Nanobody replacements against a Pikeienuella thioesterase

The target is a PaaI family thioesterase from Pikeienuella: MPFARTLGVKVISATPDLVEAEMTIRPDLCTAGGVAHGGVVISLADSLGGLGAFLNLPEGAAGTVTVESKTNLLGSAKSGATVKARTEPVQRGKRLQVWRTDITDEDGKPVALTIQTQLNL

The starting nanobody, numbered sequentially rather than by an antibody scheme: QVQLQESGGGLVQPGGSLRLSCAASGTNHNLLYVGWYRQAPGKERELVASIVGRSNTNYAESVEGRFTISRDNVKNTLYLQMNSLKPEDTAMYYCRDEVIESWGQGTQVTVSS

Folding the sequences together gives this model.
Amino acid sequence: MPFARTLGVKVISATPDLVEAEMTIRPDLCTAGGVAHGGVVISLADSLGGLGAFLNLPEGAAGTVTVESKTNLLGSAKSGATVKARTEPVQRGKRLQVWRTDITDEDGKPVALTIQTQLNL
Amino acid sequence: QVQLQESGGGLVQPGGSLRLSCAASGTNHNLLYVGWYRQAPGKERELVASIVGRSNTNYAESVEGRFTISRDNVKNTLYLQMNSLKPEDTAMYYCRDEVIESWGQGTQVTVSS
């Protein structure tokens, strides 16, 4: 995942039912106010939901793409902090998968909630 | 941290067979997107075979039809069945977990008469 690597996303573990990852908020990922850019947080979630769907591809599927994603930005993450992400399936169909990503700060405070739909190709 | 350990390498005659294993140990992590790579002396490391999801496999052209990648989800172990071995298959073989980007230590396969 070249873009996830560029952002500094580190996948800690994966099972069919759970992807866990972390990302440290570098200064170049921040707004002028020194907090993680909302687009960076959205991109973390998209990468992990895509990964979850990819790891759960049905037989014969060539890949997966995001067709819809909605993120609620619930709190900020400061420069230098490490956010934690938990990505879980909502539905794993043959044509479509729905994935949920919960992003928290180091203290467990909510940072974001994403629901995204993946199309299996 | 997940650790990967390869086994099953050795010396074999041309036309022979070997089965490589790669066992994952450590935390709650499954081998969901994994591959076998090989590196001959003086050459770049190359992908030999990979498996993702339930059964999506990919093979290098040079080994297709001779090698079979498989996975035992209960034992959390990746396999490479190598049949009809040729001298050009001689290399150090590595397993890699593509999700957490972790390598095993490698196992030597030598095909010679």

All structures and binding effects here are model predictions, not experimental findings.

Step 1 takes the starting nanobody as its template. Its Tyr33 rests on target Phe54, and its Ile100 on target Val11. What do p.Tyr33Leu and p.Ile100Tyr do to predicted affinity?

Result: They lower it sharply, so the template stays. No reliable binding arrangement emerges, leaving the cause open.

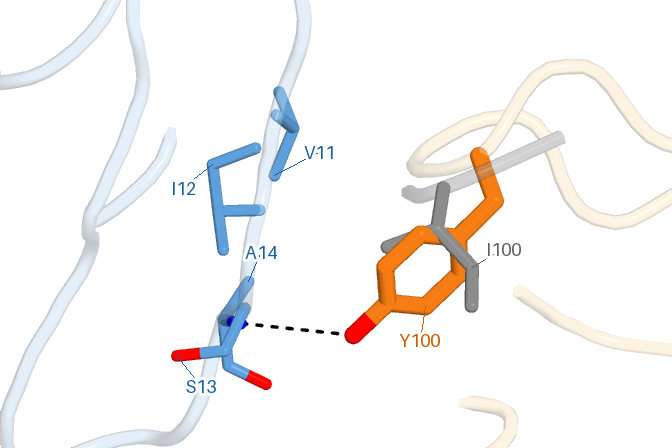
Replacement p.Ile100Tyr near target Val11 to Ala14, with the old side chain gray, the new orange and the target blue. The close-ups each come from a single predicted structure, whose polar contacts are dashed; the text goes by what most predictions agree on, which may be fewer bonds.

In CDR1, Asn30 shares a backbone hydrogen bond with target Ala14 and contacts Thr15 and Pro16; in CDR3, Val99 meets target Val11 and Leu55. Is predicted binding tighter or looser after p.Asn30Asp and p.Val99Pro?

Result: Much looser. Asp30 only grazes target Ala14, Pro99 shifts to target Ala14 and Leu51, and binder Arg96 approaches the like-charged target Arg5. The lost hydrogen bond and this repulsion may both hurt.

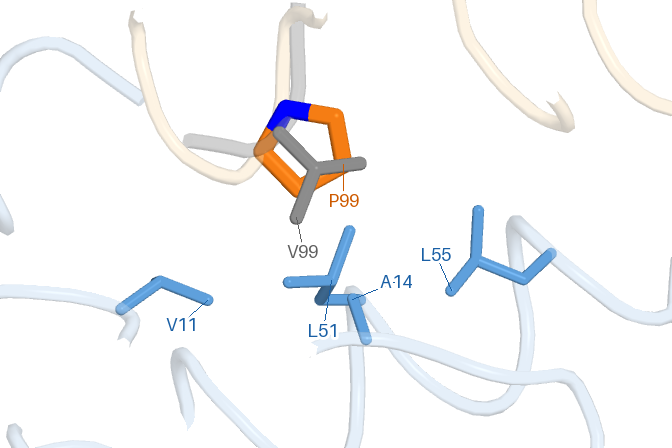
Replacement p.Val99Pro with target Val11, Ala14, Leu51 and Leu55.

In CDR2, Arg54 brushes target Leu57 and Asn56 hydrogen-bonds to the backbone of target Gly60 and Ala61; Ile100 meets target Val11. Which is predicted to bind more strongly, the template or a variant with p.Arg54Ser, p.Asn56Leu and p.Ile100Met?

Result: The template, by far. The variant cannot be placed reliably, perhaps because leucine cannot make asparagine's side-chain hydrogen bonds.

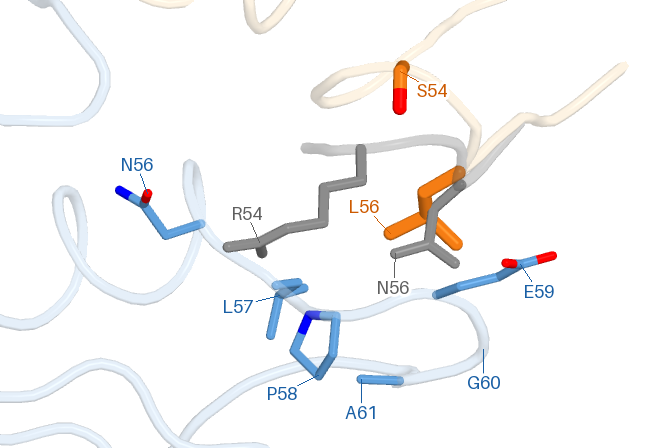
Replacements p.Asn56Leu and p.Arg54Ser, overlaid on the template's pose, near target Asn56 to Ala61.

Asn30 lies along target Ala14 to Pro16, while Val52, Arg54 and Ile100 touch target Phe54, Leu57 and Val11 respectively. With p.Asn30Glu, p.Val52Tyr, p.Arg54Glu and p.Ile100Leu, is the modelled hold as good as before?

Result: Yes, and even better; this becomes the template. Glu30 keeps the old contacts, Tyr52 adds target Leu57, and Leu100 adds target Ile12. Glu54 pairs backbones with target Leu57 and contacts Pro58. Binder Ser55 bonds to target Glu59, although binder Asn56 releases target Ala61. A closer fit along this target loop may explain the gain.

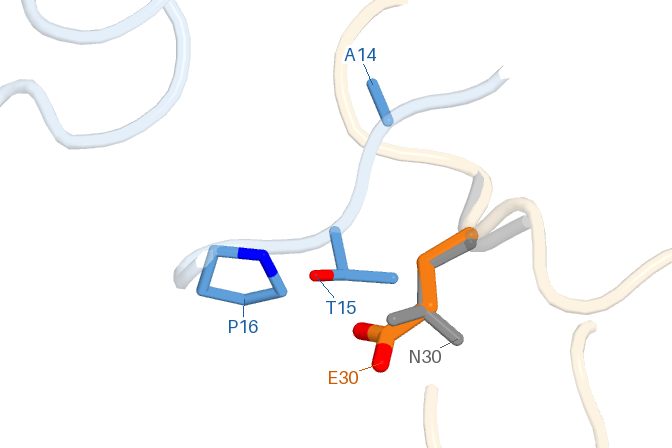
Replacement p.Asn30Glu with target Ala14, Thr15 and Pro16.

Thr27 skims target Ser13, Tyr33 and Tyr52 share target Phe54, Tyr52 also reaches target Leu57, and Ser55 bonds to target Glu59. Would you expect p.Thr27Pro, p.Tyr33Leu, p.Tyr52Asn and p.Ser55Thr to loosen the hold?

Result: Yes, the predicted hold loosens greatly, with no dependable pose. Removing both aromatic rings may leave target Phe54 poorly covered.

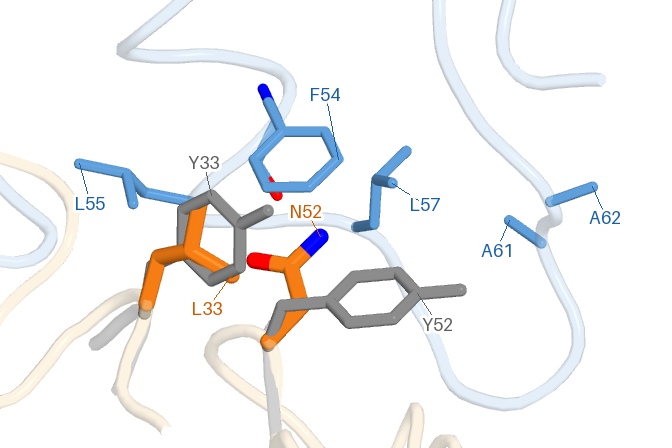
Replacements p.Tyr52Asn and p.Tyr33Leu, overlaid on the template's pose, near target Phe54, Leu55 and Leu57.

Leu32 nestles against target Ala14, Thr15, Pro16 and Leu55, and Gly53 skims target Phe54, Leu55 and Leu57. Thr27 and Ser55 sit as before. What do p.Thr27Gly, p.Leu32Phe, p.Gly53Arg and p.Ser55Ala do to predicted affinity?

Result: They lower it steeply, and the placement is uncertain. Larger side chains at 32 and 53 may crowd the interface.

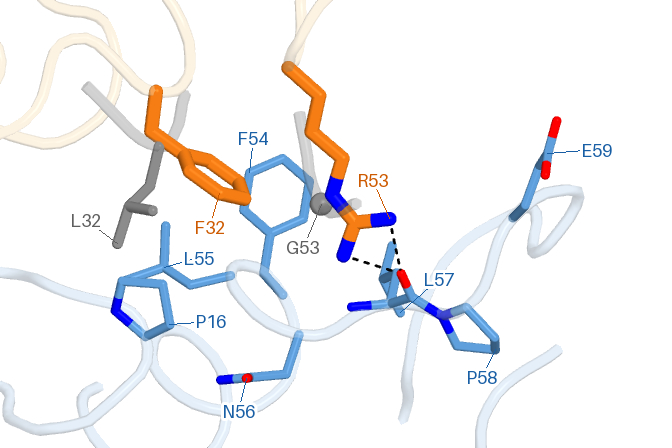
Replacements p.Leu32Phe and p.Gly53Arg near target Pro16 and Phe54 to Glu59.

Val34 has no steady target contact, Tyr52 covers target Phe54 and Leu57, and Ser55 bonds to target Glu59. Is predicted binding tighter or looser after p.Val34Ala, p.Tyr52Val and p.Ser55Gly?

Result: Tighter, making this the template. Val52 meets target Phe54 and Leu55, while Ala34 and Gly55 make no lasting contact. Binder Asn56 gains a bond to target Leu57's backbone, and CDR3 loses target Leu51 and Ile12. Glycine may let CDR2 settle better, though its effect is not isolated.

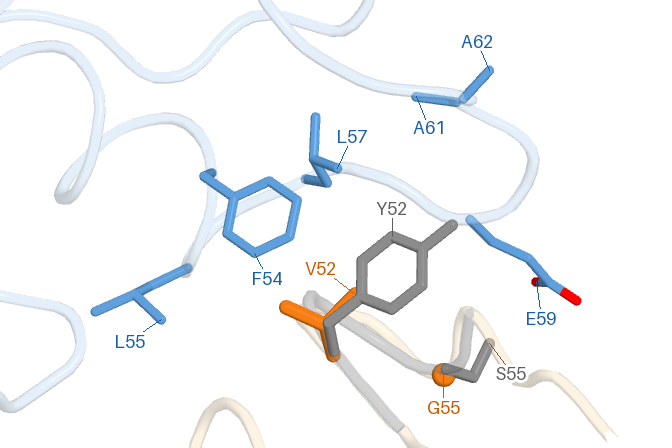
Replacements p.Tyr52Val and p.Ser55Gly near target Phe54, Leu55, Leu57 and Glu59.

Glu54 holds target Leu57's backbone and touches Pro58, while Leu100 meets target Val11. Which is predicted to bind more strongly, the template or a variant with p.Glu54Asp and p.Leu100Pro?

Result: The template, by a wide margin. The variant finds no convincing pose; proline might distort CDR3, or aspartate might be too short.

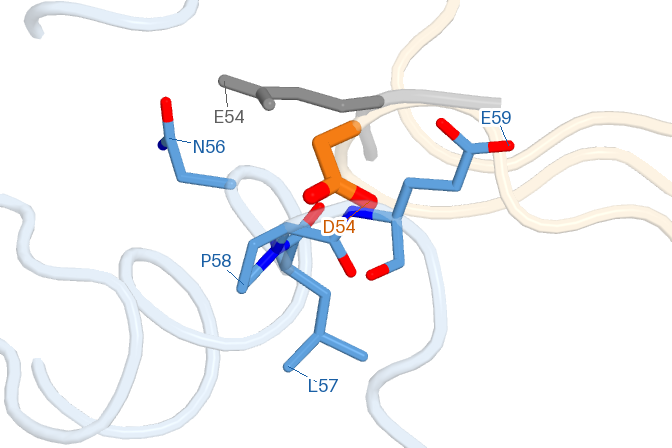
Replacement p.Glu54Asp, overlaid on the template's pose, near target Asn56 to Glu59.

Thr27 now lacks steady contact, Glu30 pairs backbones with target Ala14, and Leu32 sits between target Ala14 to Pro16 and Leu55. With p.Thr27Gly, p.Glu30Pro and p.Leu32Ile, is the modelled hold as good as before?

Result: No, it is far weaker, with no trustworthy placement. Proline lacks a backbone NH and restricts the chain, which could disrupt the pairing.

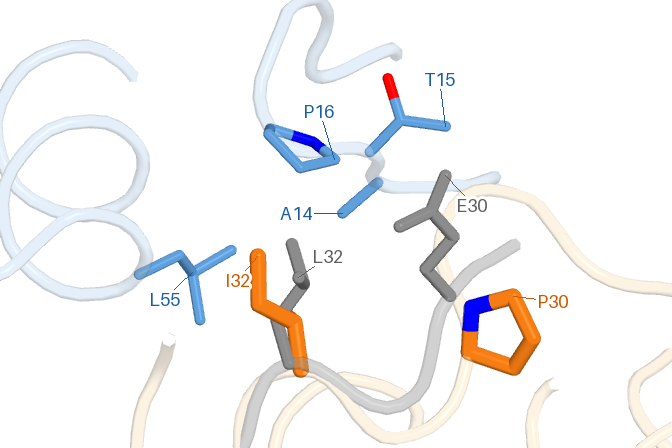
Replacements p.Leu32Ile and p.Glu30Pro, overlaid on the template's pose, near target Ala14 to Pro16 and Leu55.

Leu32 occupies that same niche, Tyr33 contacts target Phe54, and Val52 contacts target Phe54 and Leu55. Would you expect p.Leu32Met, p.Tyr33Met and p.Val52Ile to loosen the hold?

Result: Yes, markedly, in the prediction. Met32 retains only target Pro16 and Leu55, Met33 hardly reaches target Phe54, and Ile52 loses target Leu55. Binder Glu54 also releases the target loop. Shape appears to matter here beyond hydrophobicity.

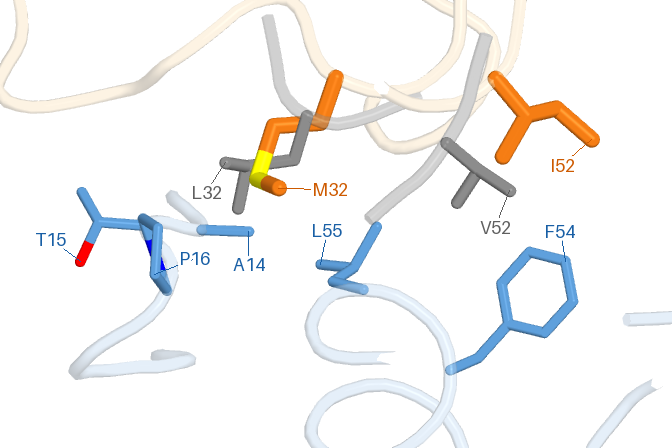
Replacements p.Leu32Met and p.Val52Ile near target Ala14 to Pro16, Phe54 and Leu55.

Asn28 brushes target Ser13 to Thr15, Leu32 fills its niche beside target Pro16, and Gly53 skims target Leu55 to Leu57. What do p.Asn28Thr, p.Leu32His and p.Gly53Tyr do to predicted affinity?

Result: They lower it greatly, leaving no credible pose. A polar ring in the niche or bulk in place of glycine could be responsible.

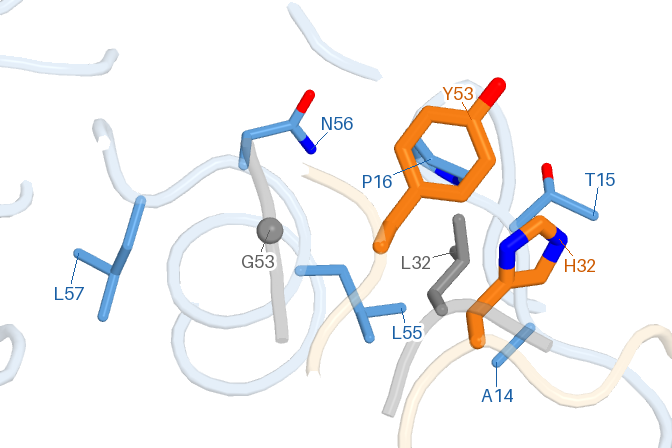
Replacements p.Leu32His and p.Gly53Tyr near target Ala14 to Pro16 and Leu55 to Leu57.

Tyr33 rests on target Phe54, Glu54 holds target Leu57 and Pro58, and binder Asn56 bonds to the backbone of target Leu57, Pro58 and Gly60. Is predicted binding tighter or looser after p.Tyr33Leu, p.Glu54Tyr and p.Asn56Leu?

Result: Far looser, and the pose is unresolved. Both leucines appeared in earlier poor variants, suggesting that the ring at 33 or the amide at 56 matters.

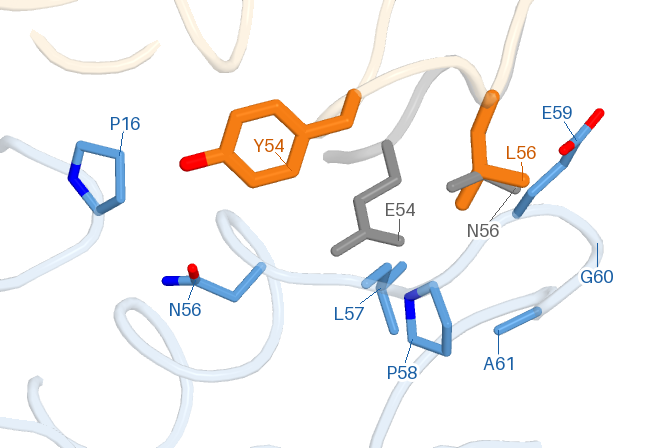
Replacements p.Asn56Leu and p.Glu54Tyr, overlaid on the template's pose, near target Pro16 and Asn56 to Ala61.

Glu30 bonds to target Ala14 and touches Thr15 and Pro16, while Asn58 has no steady contact. Which is predicted to bind more strongly, the template or a variant with p.Glu30Lys and p.Asn58Lys?

Result: The variant, which becomes the template. Lys30 keeps target Ala14 and Thr15 but loses Pro16, and Lys58 makes no stable contact. The contacts do not explain the gain.

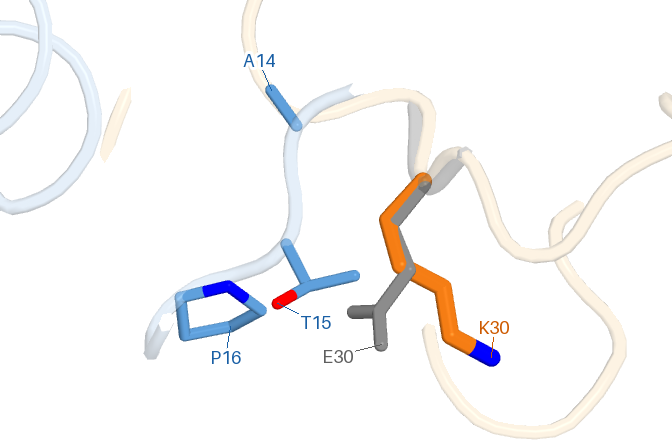
Replacement p.Glu30Lys with target Ala14, Thr15 and Pro16.

Tyr33 meets target Phe54, Gly53 skims target Leu55 and Leu57, and Glu54 lies along target Leu57 to Glu59. With p.Tyr33Gly, p.Gly53Tyr and p.Glu54Arg, is the modelled hold as good as before?

Result: No, it is much poorer, with no secure placement. Stripping the ring from 33 and adding one at 53 may spoil the fit.

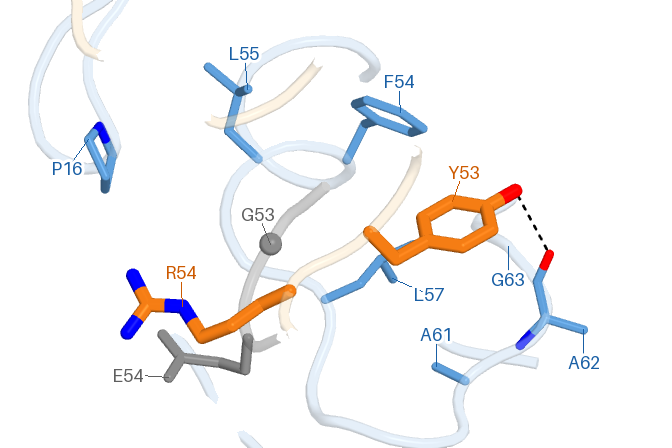
Replacements p.Glu54Arg and p.Gly53Tyr near target Pro16, Phe54, Leu55, Leu57 and Ala61 to Gly63.

His29 contacts target Ser13 and, like Lys30, bonds to target Ala14's backbone. Leu32 sits by target Pro16, and Glu54 holds target Leu57. Would you expect p.His29Trp, p.Lys30Ala, p.Leu32Gln and p.Glu54His to loosen the hold?

Result: Yes, the computed hold loosens severely. Trp29 spreads over target Val11 to Ala14, bonding to Ile12, and His54 moves to target Pro16 and Asn56. Ala30 disengages, Gln32 only skims its niche, and Leu100 loses target Val11. The new contacts seemingly cannot replace the old anchors.

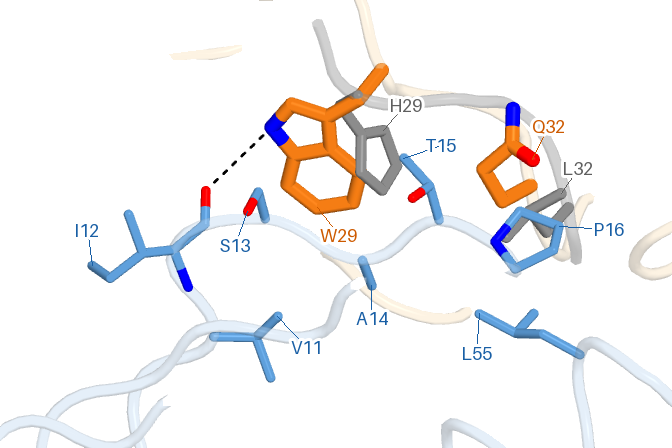
Replacements p.His29Trp and p.Leu32Gln near target Val11 to Pro16 and Leu55.

His29 bonds to target Ala14, while binder Glu54 and Asn56 grip the target loop from Leu57 to Gly60. What do p.His29Thr, p.Glu54Arg and p.Asn56Ser do to predicted affinity?

Result: They lower it substantially. Arg54 keeps the bond to target Leu57, and Ser56 bonds to target Pro58 and Ala61. Thr29, however, scarcely reaches target Ala14, and Lys30 and Leu32 lose it too, suggesting that CDR1 has slipped.

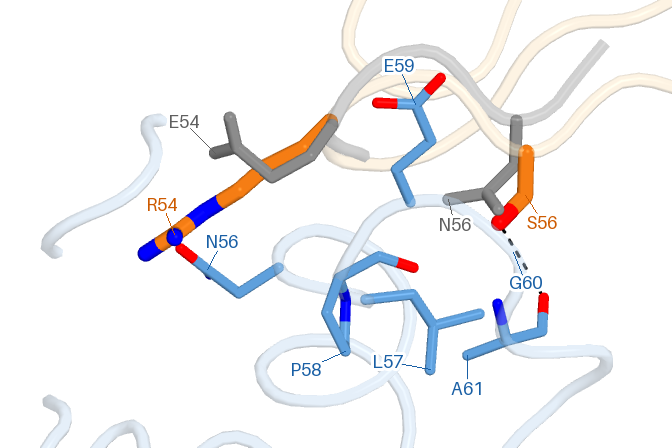
Replacements p.Asn56Ser and p.Glu54Arg near target Asn56 to Ala61.

The best design comes from step 13 and is predicted to bind far better than the start, with a confidently modelled interface. It carries p.Asn30Lys, p.Val34Ala, p.Arg54Glu, p.Ser55Gly, p.Asn58Lys and p.Ile100Leu: QVQLQESGGGLVQPGGSLRLSCAASGTNHKLLYAGWYRQAPGKERELVASIVGEGNTKYAESVEGRFTISRDNVKNTLYLQMNSLKPEDTAMYYCRDEVLESWGQGTQVTVSS

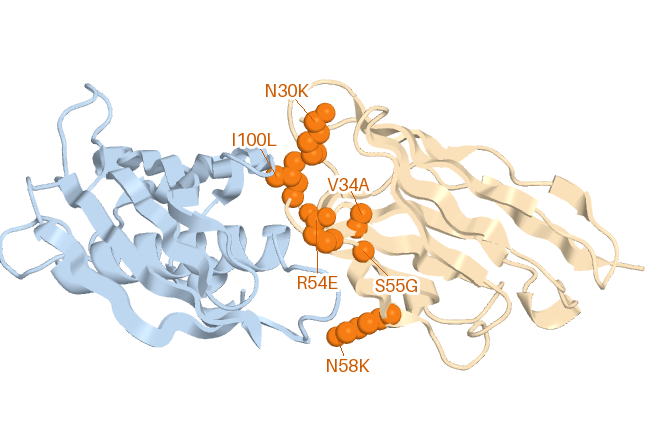
The final complex, target pale blue and binder pale orange, with side chains that differ from the start as orange spheres.

What does this target want from a binder? The predictions favor His29 and a residue at 30, such as lysine or glutamate, that preserves backbone pairing with target Ala14. They favor snug nonpolar contacts: Leu32 between target Pro16 and Leu55, Tyr33 and Val52 against target Phe54, and Val99 and Leu100 over target Val11. Binder Glu54 and Asn56 hydrogen-bond to the backbone of the target's Leu57 to Gly60 loop, and Glu101 forms a salt bridge with target Arg5.

The predictions disfavor replacing Leu32 or Tyr33, enlarging Gly53, putting leucine at 56, and introducing proline at 30, 99 or 100. Every step combines replacements, so each single-position preference remains an inference.